# Reading a nanobody interface on a DUF1878 protein

The target is a DUF1878 family protein from Peribacillus, possibly a single domain of it.

Target sequence: MKDSNLEKLYEKVETLQFHQQLMLMMLGDVKDQLYVLIIKKNLSKQEAEELLELCENVSKEYKKQKAEGFLNFNPLLQELNNKMNSKITIKELVEACRKQGVYTEVMNEFHSKFV

The binder is a nanobody (VHH) of 126 residues.

Starting sequence: QVQLQESGGGLVQAGGSLRLSCAASGGTSSLFEMAWFRQAPGKAREFAAGIRVKSGNTDYEDSVKGRFTISRDNAKNTMYLQMNSLKPEDTAVYYCAAQELPLALIPRDPSLYDYWGKGTQVTVSS

The predicted pose of the binder on its target:
């Protein structure tokens, strides 16, 4: 029966989500806050891959621009904002990366814009 | 399901060069990272170099930095390790490894890699 199969699938998804919440609680206060953000915002594997590659590309471009003598990184921040997954805000991403200790050079630069 | 096969190992004099290849087949579109590990006789398997499959970003163990270059040909699903200025200390079995989990940093811990080749011997004579 179609509705019965959908109901069983829905119950399985709810159970997995509950187990996920329990596992997050068991981990407690962890420094891996970018992974926690990915989990809490329910990013798919593909969305997570895209987010991480965007962060890597922005970080590489920042290092290149800094080496070339750039002083203004607002255009790079705007590019990140335009390309970023809509489930996450720039502020959330920057704070999560800084806490986890990844992409820190560019994210510290961007953090100064939120003061 | 993903299968990895190394080639290009051999004997070379100190100061010489070799190029290792790792051909990947089977469900390779799921791979996020690939890496080279090496194991000298009587030692633990050690990270040498890694690459993000899509972005091409790389990481190197300090002892090979500047001498080894990892690269990938996405069309051929083949990863390469160009090894220059080889030293006797580089003598090892070199393993190709791959994994599917999106991580922020290229993992250096061999336990985080799900797929492994059988290895290729590199011997550097003095």
């Amino acid at each position: 029966m179609k509705d019965s199969n959908l109901e069983k699938l829905y119950e399985k998804v709810e159970t997995l989500q509950f187990h996920q919440q329990l596992m997050l609680m068991m981990l407690g206060d962890v420094k891996d806050q970018l992974y926690v953000l990915i989990i809490k915002k329910n990013l798919s594997k593909q969305e997570a891959e895209e987010l991480l590659e965007l962060c890597e590309n922005v970080s590489k471009e920042y290092k290149k621009q800094k080496a070339e003598g750039f002083l203004n990184f607002n255009p790079l921040l705007q590019e990140l904002n335009n390309k970023m997954n809509s489930k996450i805000t720039i502020k959330e991403l920057v704070e999560a990366c800084r806490k986890q200790g990844v992409y820190t050079e560019v994210m510290n630069e961007f953090h100064s814009k939120f003061v | 399901q993903v299968q990895l096969q190394e080639s290009g190992g051999g004997l070379v004099q100190a100061g010489g060069s070799l190029r290792l290849s790792c051909a990947a087949s089977g469900g390779t579109s799921s791979l996020f990272e690939m890496a080279w590990f090496r194991q000298a006789p009587g030692k633990a398997r050690e990270f040498a170099a890694g690459i993000r499959v899509k972005s091409g970003n790389t990481d190197y163990e300090d002892s090979v930095k500047g001498r080894f270059t990892i690269s990938r040909d996405n069309a051929k699903n083949t990863m390469y390790l160009q090894m220059n200025s080889l030293k006797p200390e580089d003598t090892a079995v070199y393993y190709c490894a791959a994994q599917e989990l999106p991580l922020a940093l290229i993992p250096r811990d061999p336990s985080l890699y799900d797929y492994w080749g059988k290895g290729t011997q590199v011997t550097v004579s003095s």

The site is mostly helical. It includes target Tyr35, a charged stretch from Lys45 to Lys63, and a loop carrying Val102 and Tyr103. Numbering runs sequentially along each chain, without an antibody scheme.

Nothing was tested in the laboratory: all structures and binding effects are model predictions. Each variant is compared with the baseline, the best design so far. Substitutions are always in the binder, and the residues they contact belong to the target.

## 1. Positions 32, 54 and 57

Phenylalanine 32 in CDR1 goes to isoleucine, while in CDR2 lysine 54 goes to arginine and asparagine 57 to phenylalanine. Phe32 rests against target Glu49 and Leu52, Lys54 forms a salt bridge with Glu49, and Asn57 hydrogen-bonds to Glu56 and Lys60.

With these substitutions, the binder is predicted to bind more strongly. Ile32 lies against Lys45 and Glu49, Arg54 bridges to Glu50 and Glu53, and Phe57 gives up the hydrogen bonds but leans on Glu56. Arginine's broad charged group may suit this acidic patch, though no substitution is isolated. All three carry forward.

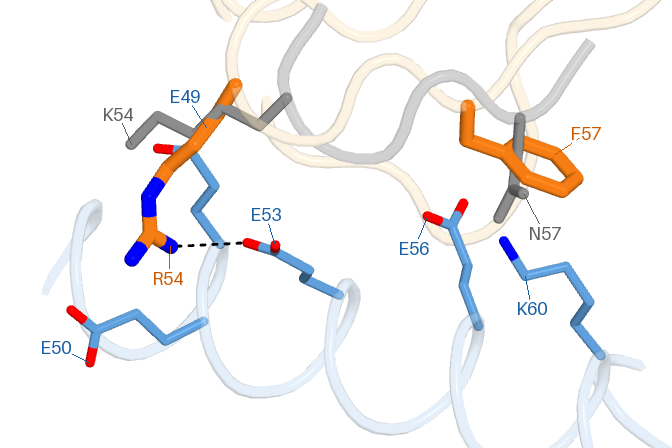
Asparagine 57 to phenylalanine and lysine 54 to arginine near target Glu49, Glu50, Glu53 and Glu56, with old side chains gray, new ones orange and target residues blue. Each close-up shows one of several predicted models, with close polar atoms joined by dashes; some don't hold up in repeat predictions, and the text doesn't count them.

## 2. Positions 54, 57 and 102

Arginine 54 returns to lysine, phenylalanine 57 returns to asparagine, and proline 102 in CDR3 goes to isoleucine. Arg54 pairs with target Glu50 and Glu53, Phe57 touches Glu56, and Pro102 sits against Lys45, Ala48 and Glu49.

Following these changes, predicted binding is much weaker, and the model cannot place the binder reliably. The starting design accommodates Lys54 and Asn57, so suspicion falls on Ile102, whose branching near the backbone may fit poorly.

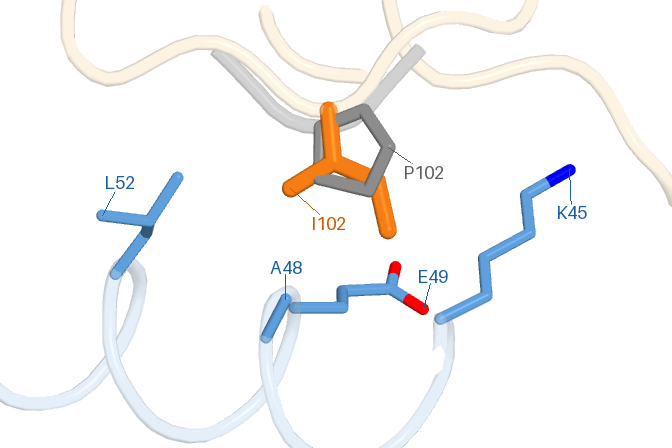
Proline 102 to isoleucine beside target Lys45, Ala48, Glu49 and Leu52.

## 3. Positions 30, 100 and 102

Serine 30 goes to asparagine, glutamate 100 to aspartate, and proline 102 to phenylalanine. Ser30 and Glu100 make backbone hydrogen bonds with target Lys45, which Pro102 also touches.

This variant gives a large predicted loss of affinity, with no dependable structure for the complex. A rigid ring at 102 may crowd the helix, but the other substitutions could also be responsible.

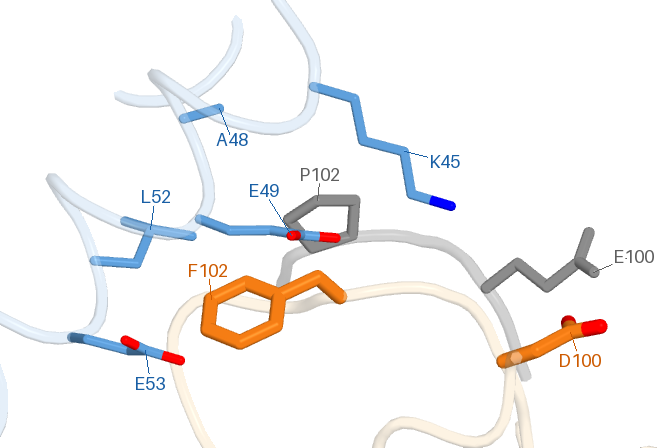
Proline 102 to phenylalanine and glutamate 100 to aspartate near target Lys45, Ala48 and Glu49.

## 4. Position 32

Isoleucine 32, which lies against target Lys45 and Glu49, goes to tyrosine.

For this substitution, computed binding is far lower and the placement becomes uncertain. Size alone is an unlikely explanation, since the starting design has phenylalanine here. Tyrosine may simply fit poorly among its present neighbors.

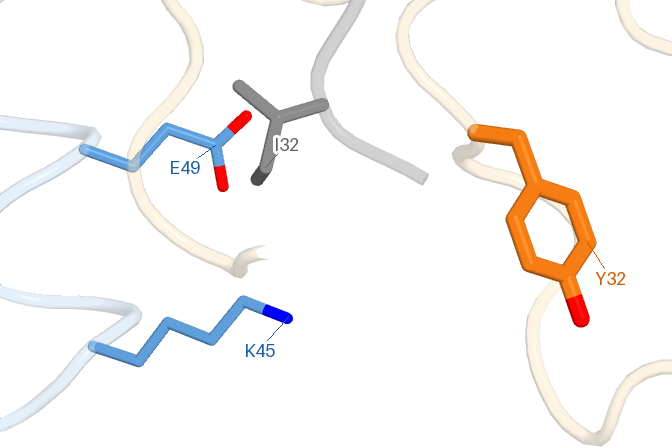
Isoleucine 32 to tyrosine, laid onto the baseline pose beside target Lys45 and Glu49.

## 5. Positions 32, 102 and 105

Isoleucine 32 goes to tyrosine, proline 102 to leucine, and leucine 105 to glycine. Ile32 and Pro102 both touch target Lys45 and Glu49, Pro102 also meets Ala48, and Leu105 rests on Val102.

Set against the baseline, this variant is predicted to bind tighter. Tyr32 hydrogen-bonds to Glu49, Leu102 covers Ala48, Glu49 and Leu52, and Gly105 makes a backbone hydrogen bond with target Tyr103. Elsewhere, binder Ser55 leaves Glu53 and bonds to Glu56 and Lys60, while Ser30 loses its bond to Lys45 and Arg54 moves off Glu49.

The tyrosine that was costly alone is now accommodated, probably because the CDR3 changes let the binder settle differently. All three substitutions enter the baseline.

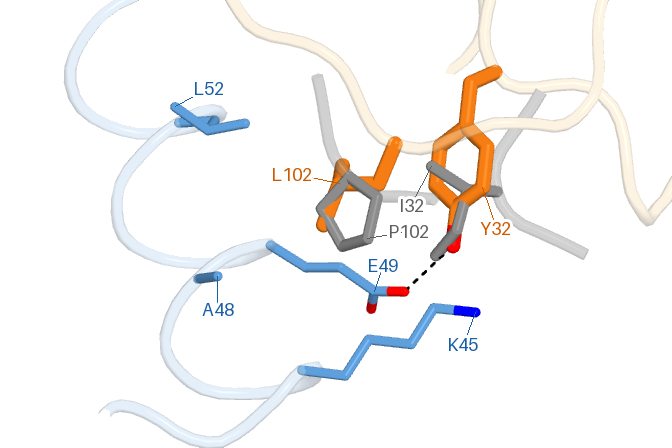
Proline 102 to leucine and isoleucine 32 to tyrosine near target Lys45, Ala48, Glu49 and Leu52.

## 6. Positions 32, 104 and 105

Tyrosine 32 goes to serine, alanine 104 to threonine, and glycine 105 to leucine. Tyr32 bonds to target Glu49, Ala104 nestles against Tyr35 and Val102, and the Gly105 backbone bonds to Tyr103.

The short version is that binding is likely much worse, with no trustworthy pose. Serine may be too short to reach Glu49, and the larger CDR3 side chains may hinder a close backbone approach.

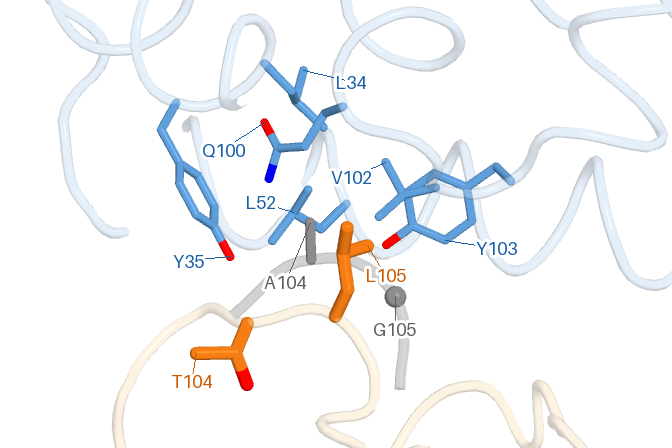
Alanine 104 to threonine and glycine 105 to leucine, laid onto the baseline pose near target Tyr35, Val102 and Tyr103.

## 7. Positions 32, 102 and 105

Tyrosine 32 goes to arginine, leucine 102 to valine, and glycine 105 to tryptophan. Tyr32 holds target Glu49, Leu102 spans Ala48 to Leu52, and Gly105 meets Tyr103.

If the binder is changed this way, it is expected to bind far less strongly. No reliable arrangement emerges. Arginine could in principle pair with Glu49, but valine has less reach than leucine and tryptophan adds considerable bulk.

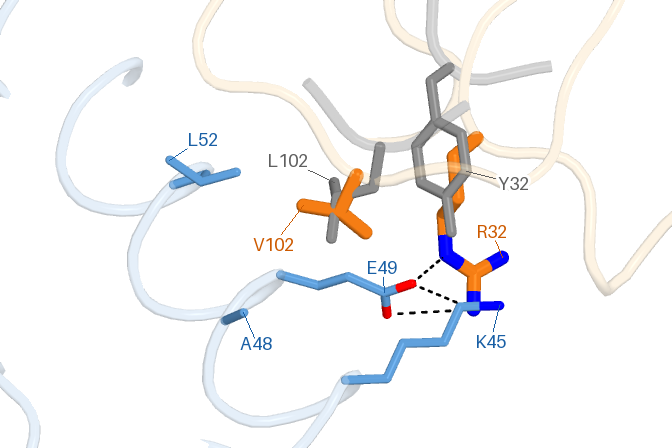
Leucine 102 to valine and tyrosine 32 to arginine near target Ala48, Glu49 and Leu52.

## 8. Positions 32, 103 and 105

Tyrosine 32 goes to glycine, leucine 103 to glutamine, and glycine 105 to serine. They contact target Glu49, Tyr35 and Tyr103, respectively.

After these substitutions, modelled binding is much weaker and the binder's position is unresolved. Losing the ring at 32 and putting a polar amide against Tyr35 could each contribute, as could the serine.

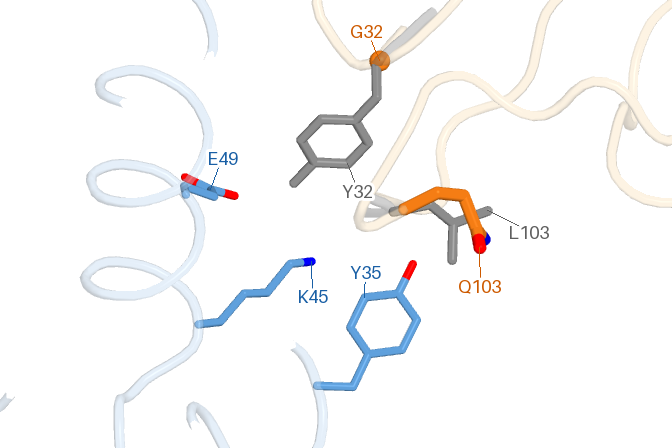
Tyrosine 32 to glycine and leucine 103 to glutamine, laid onto the baseline pose near target Tyr35, Lys45 and Glu49.

## 9. Positions 32, 55 and 104

Tyrosine 32 goes to phenylalanine, serine 55 to threonine, and alanine 104 to tyrosine. Tyr32 bonds to target Glu49, Ser55 to Glu56 and Lys60, and the Ala104 backbone to Tyr35.

The predicted result is a large affinity loss, without a credible pose. Phenylalanine lacks the hydroxyl for Glu49, and a tyrosine may not fit where alanine's methyl group meets Tyr35 and Val102.

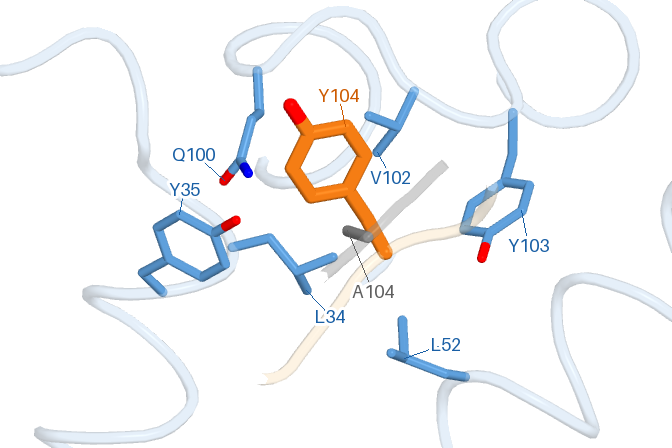
Alanine 104 to tyrosine near target Leu34, Tyr35, Val102 and Tyr103.

## 10. Position 31

Leucine 31 in CDR1, which has no persistent contact with the target, goes to phenylalanine.

For this variant, predicted binding holds about steady. Phe31 makes no lasting contact either, which probably explains the tolerance. The baseline keeps leucine.

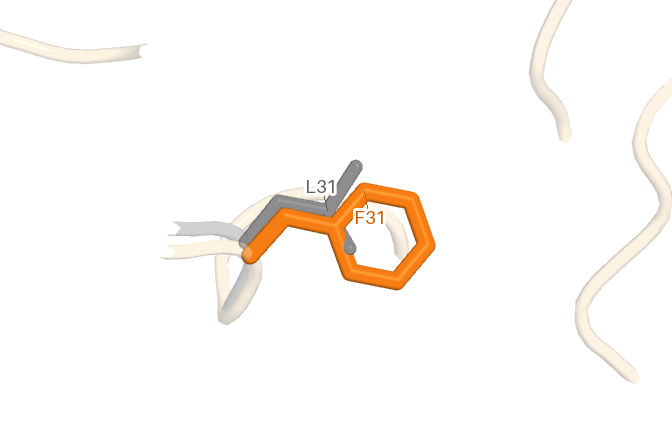
Leucine 31 to phenylalanine, with no target residue close enough to draw.

## 11. Positions 32, 57 and 105

Tyrosine 32 goes to phenylalanine, phenylalanine 57 to asparagine, and glycine 105 to serine. Tyr32 and Gly105 bond to target Glu49 and Tyr103, respectively, while Phe57 now lies across Glu56, Ser59, Lys60 and Tyr103.

Compared with the baseline, the variant is predicted to bind far more weakly, and its docking is uncertain. Asparagine probably cannot cover the same surface as the ring, although the other changes share the suspicion.

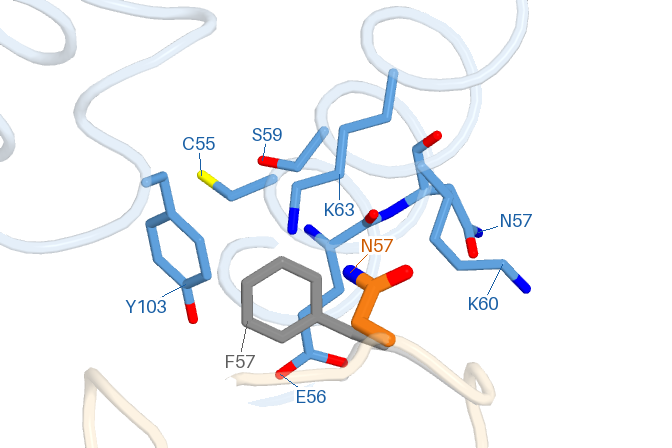
Phenylalanine 57 to asparagine, laid onto the baseline pose near target Glu56, Ser59, Lys60 and Tyr103.

## 12. Position 32

Tyrosine 32, which lies against target Glu49 and hydrogen-bonds to it, goes to glycine.

In short, much worse binding is expected, and the model finds no convincing placement. This lone substitution shows that the baseline depends on position 32, presumably through packing, the hydrogen bond or both. It could also account for variant 8.

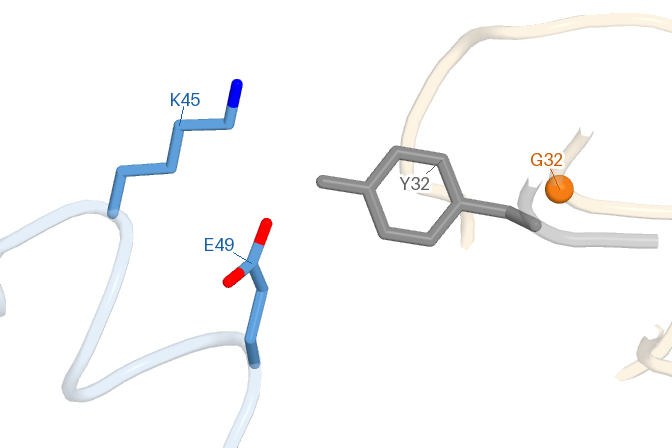
Tyrosine 32 to glycine beside target Lys45 and Glu49.

## 13. Position 99

Glutamine 99, near the start of CDR3, goes to glycine. It has no consistent contact with the target.

With this substitution, the binder is predicted to bind more strongly. Gly99 stays clear of the target too, so contacts do not explain the gain. Glycine may let the loop adopt its binding shape more easily. It joins the baseline.

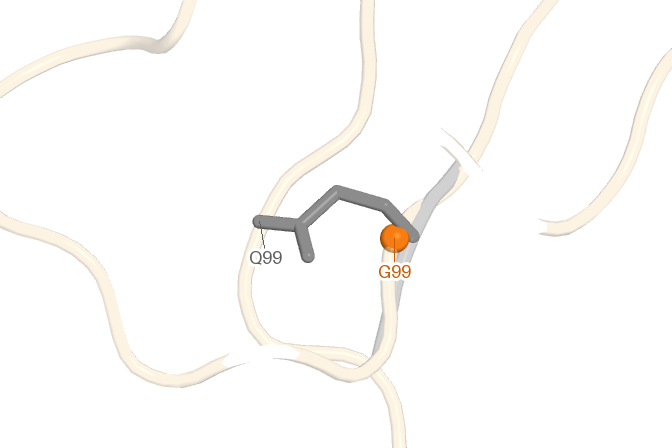
Glutamine 99 to glycine, with no target residue within drawing range.

## 14. Position 105

Glycine 105, whose backbone bonds to target Tyr103, goes to tryptophan.

Following this change, computed binding is far weaker and no pose can be trusted. Leucine occupied this position earlier, but the loop as now arranged seems to leave little room for a large side chain.

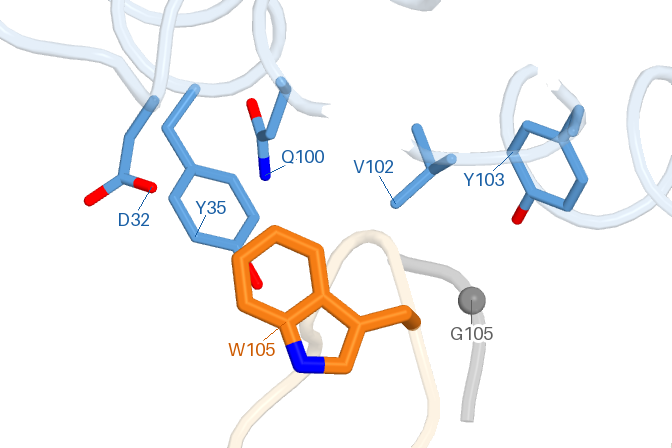
Glycine 105 to tryptophan near target Tyr35, Gln100, Val102 and Tyr103.

## 15. Positions 57, 102 and 105

Phenylalanine 57 goes to tyrosine, leucine 102 to methionine, and glycine 105 to alanine. Phe57 covers target Glu56, Ser59, Lys60 and Tyr103, Leu102 covers Ala48, Glu49 and Leu52, and Gly105 bonds to Tyr103.

These conservative changes give a large predicted loss of affinity. Tyr57 keeps the same partners, but Met102 trades Ala48 for Glu53. Ala105 loses the backbone bond and only grazes target Val102, and binder Ser55 no longer packs against Glu56. Even a methyl group at 105 may displace the loop, though its effect is not isolated.

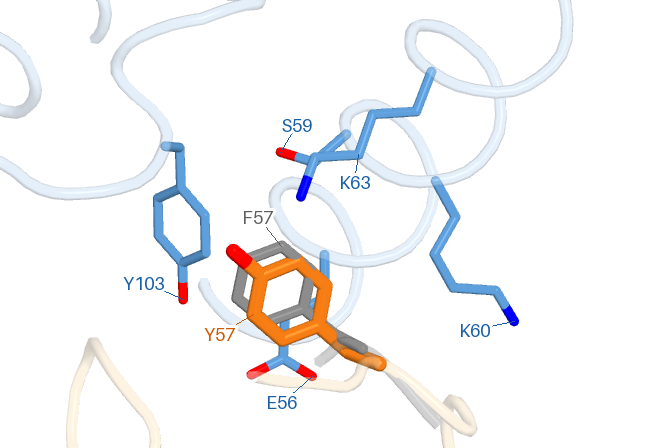
Phenylalanine 57 to tyrosine near target Glu56, Ser59, Lys60 and Tyr103.

## 16. Positions 55, 56 and 105

Serine 55 goes to alanine, glycine 56 to proline, and glycine 105 to arginine. Ser55 bonds to target Glu56 and Lys60, Gly56 brushes Lys60, and Gly105 bonds to Tyr103.

For this combination, predicted binding is much lower, with the complex poorly defined. Alanine removes a hydroxyl, proline may distort the CDR2 turn, and arginine may crowd position 105. The baseline stands.

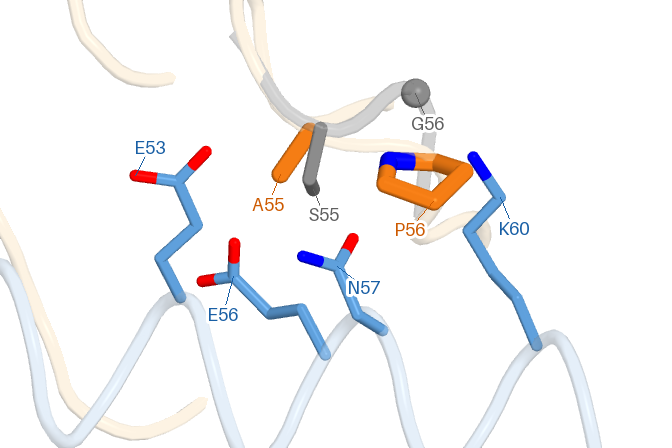
Serine 55 to alanine and glycine 56 to proline, laid onto the baseline pose near target Glu53, Glu56 and Lys60.

## What this target wants

The best design is variant 13, which differs from the start by Tyr32, Arg54, Phe57, Gly99, Leu102 and Gly105. Its interface is modelled with confidence, and its predicted binding is far stronger than the starting design's.

Final sequence: QVQLQESGGGLVQAGGSLRLSCAASGGTSSLYEMAWFRQAPGKAREFAAGIRVRSGFTDYEDSVKGRFTISRDNAKNTMYLQMNSLKPEDTAVYYCAAGELLLAGIPRDPSLYDYWGKGTQVTVSS

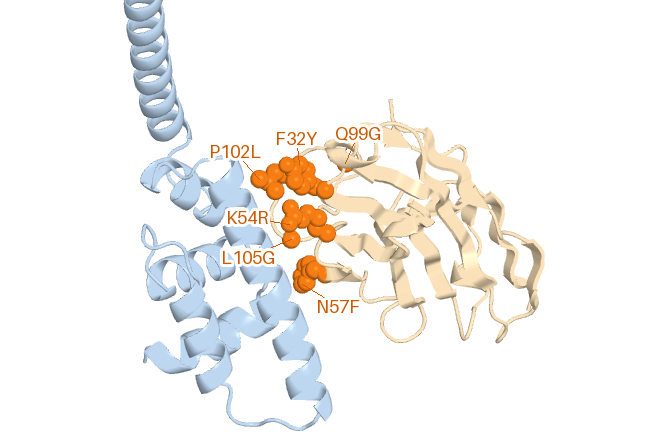
The final complex, with the target pale blue, the binder pale orange and side chains that differ from the start as orange spheres.

Along the charged helix, the predictions favor positive charges and hydroxyl groups facing the glutamates. Binder Arg52 pairs with target Glu56, Arg54 pairs with Glu53, and Ser55 bonds to Glu56 and Lys60. Tyr32 bonds to Glu49, but is favored only alongside the CDR3 changes.

They also favor nonpolar cover, with binder Leu102 over target Ala48 and Leu52, and Phe57 reaching from the helix to Tyr103. Small residues suit the close approach of CDR3, where Ala104 and Gly105 make backbone hydrogen bonds to target Tyr35 and Tyr103. Glycine is also preferred at 99, away from the interface.

The clearest things to avoid are stripping the side chain from binder position 32 and placing tryptophan at 105. Enlarging 104, replacing Leu102 and altering the CDR2 turn also look unfavorable, though those changes were tried only in combination.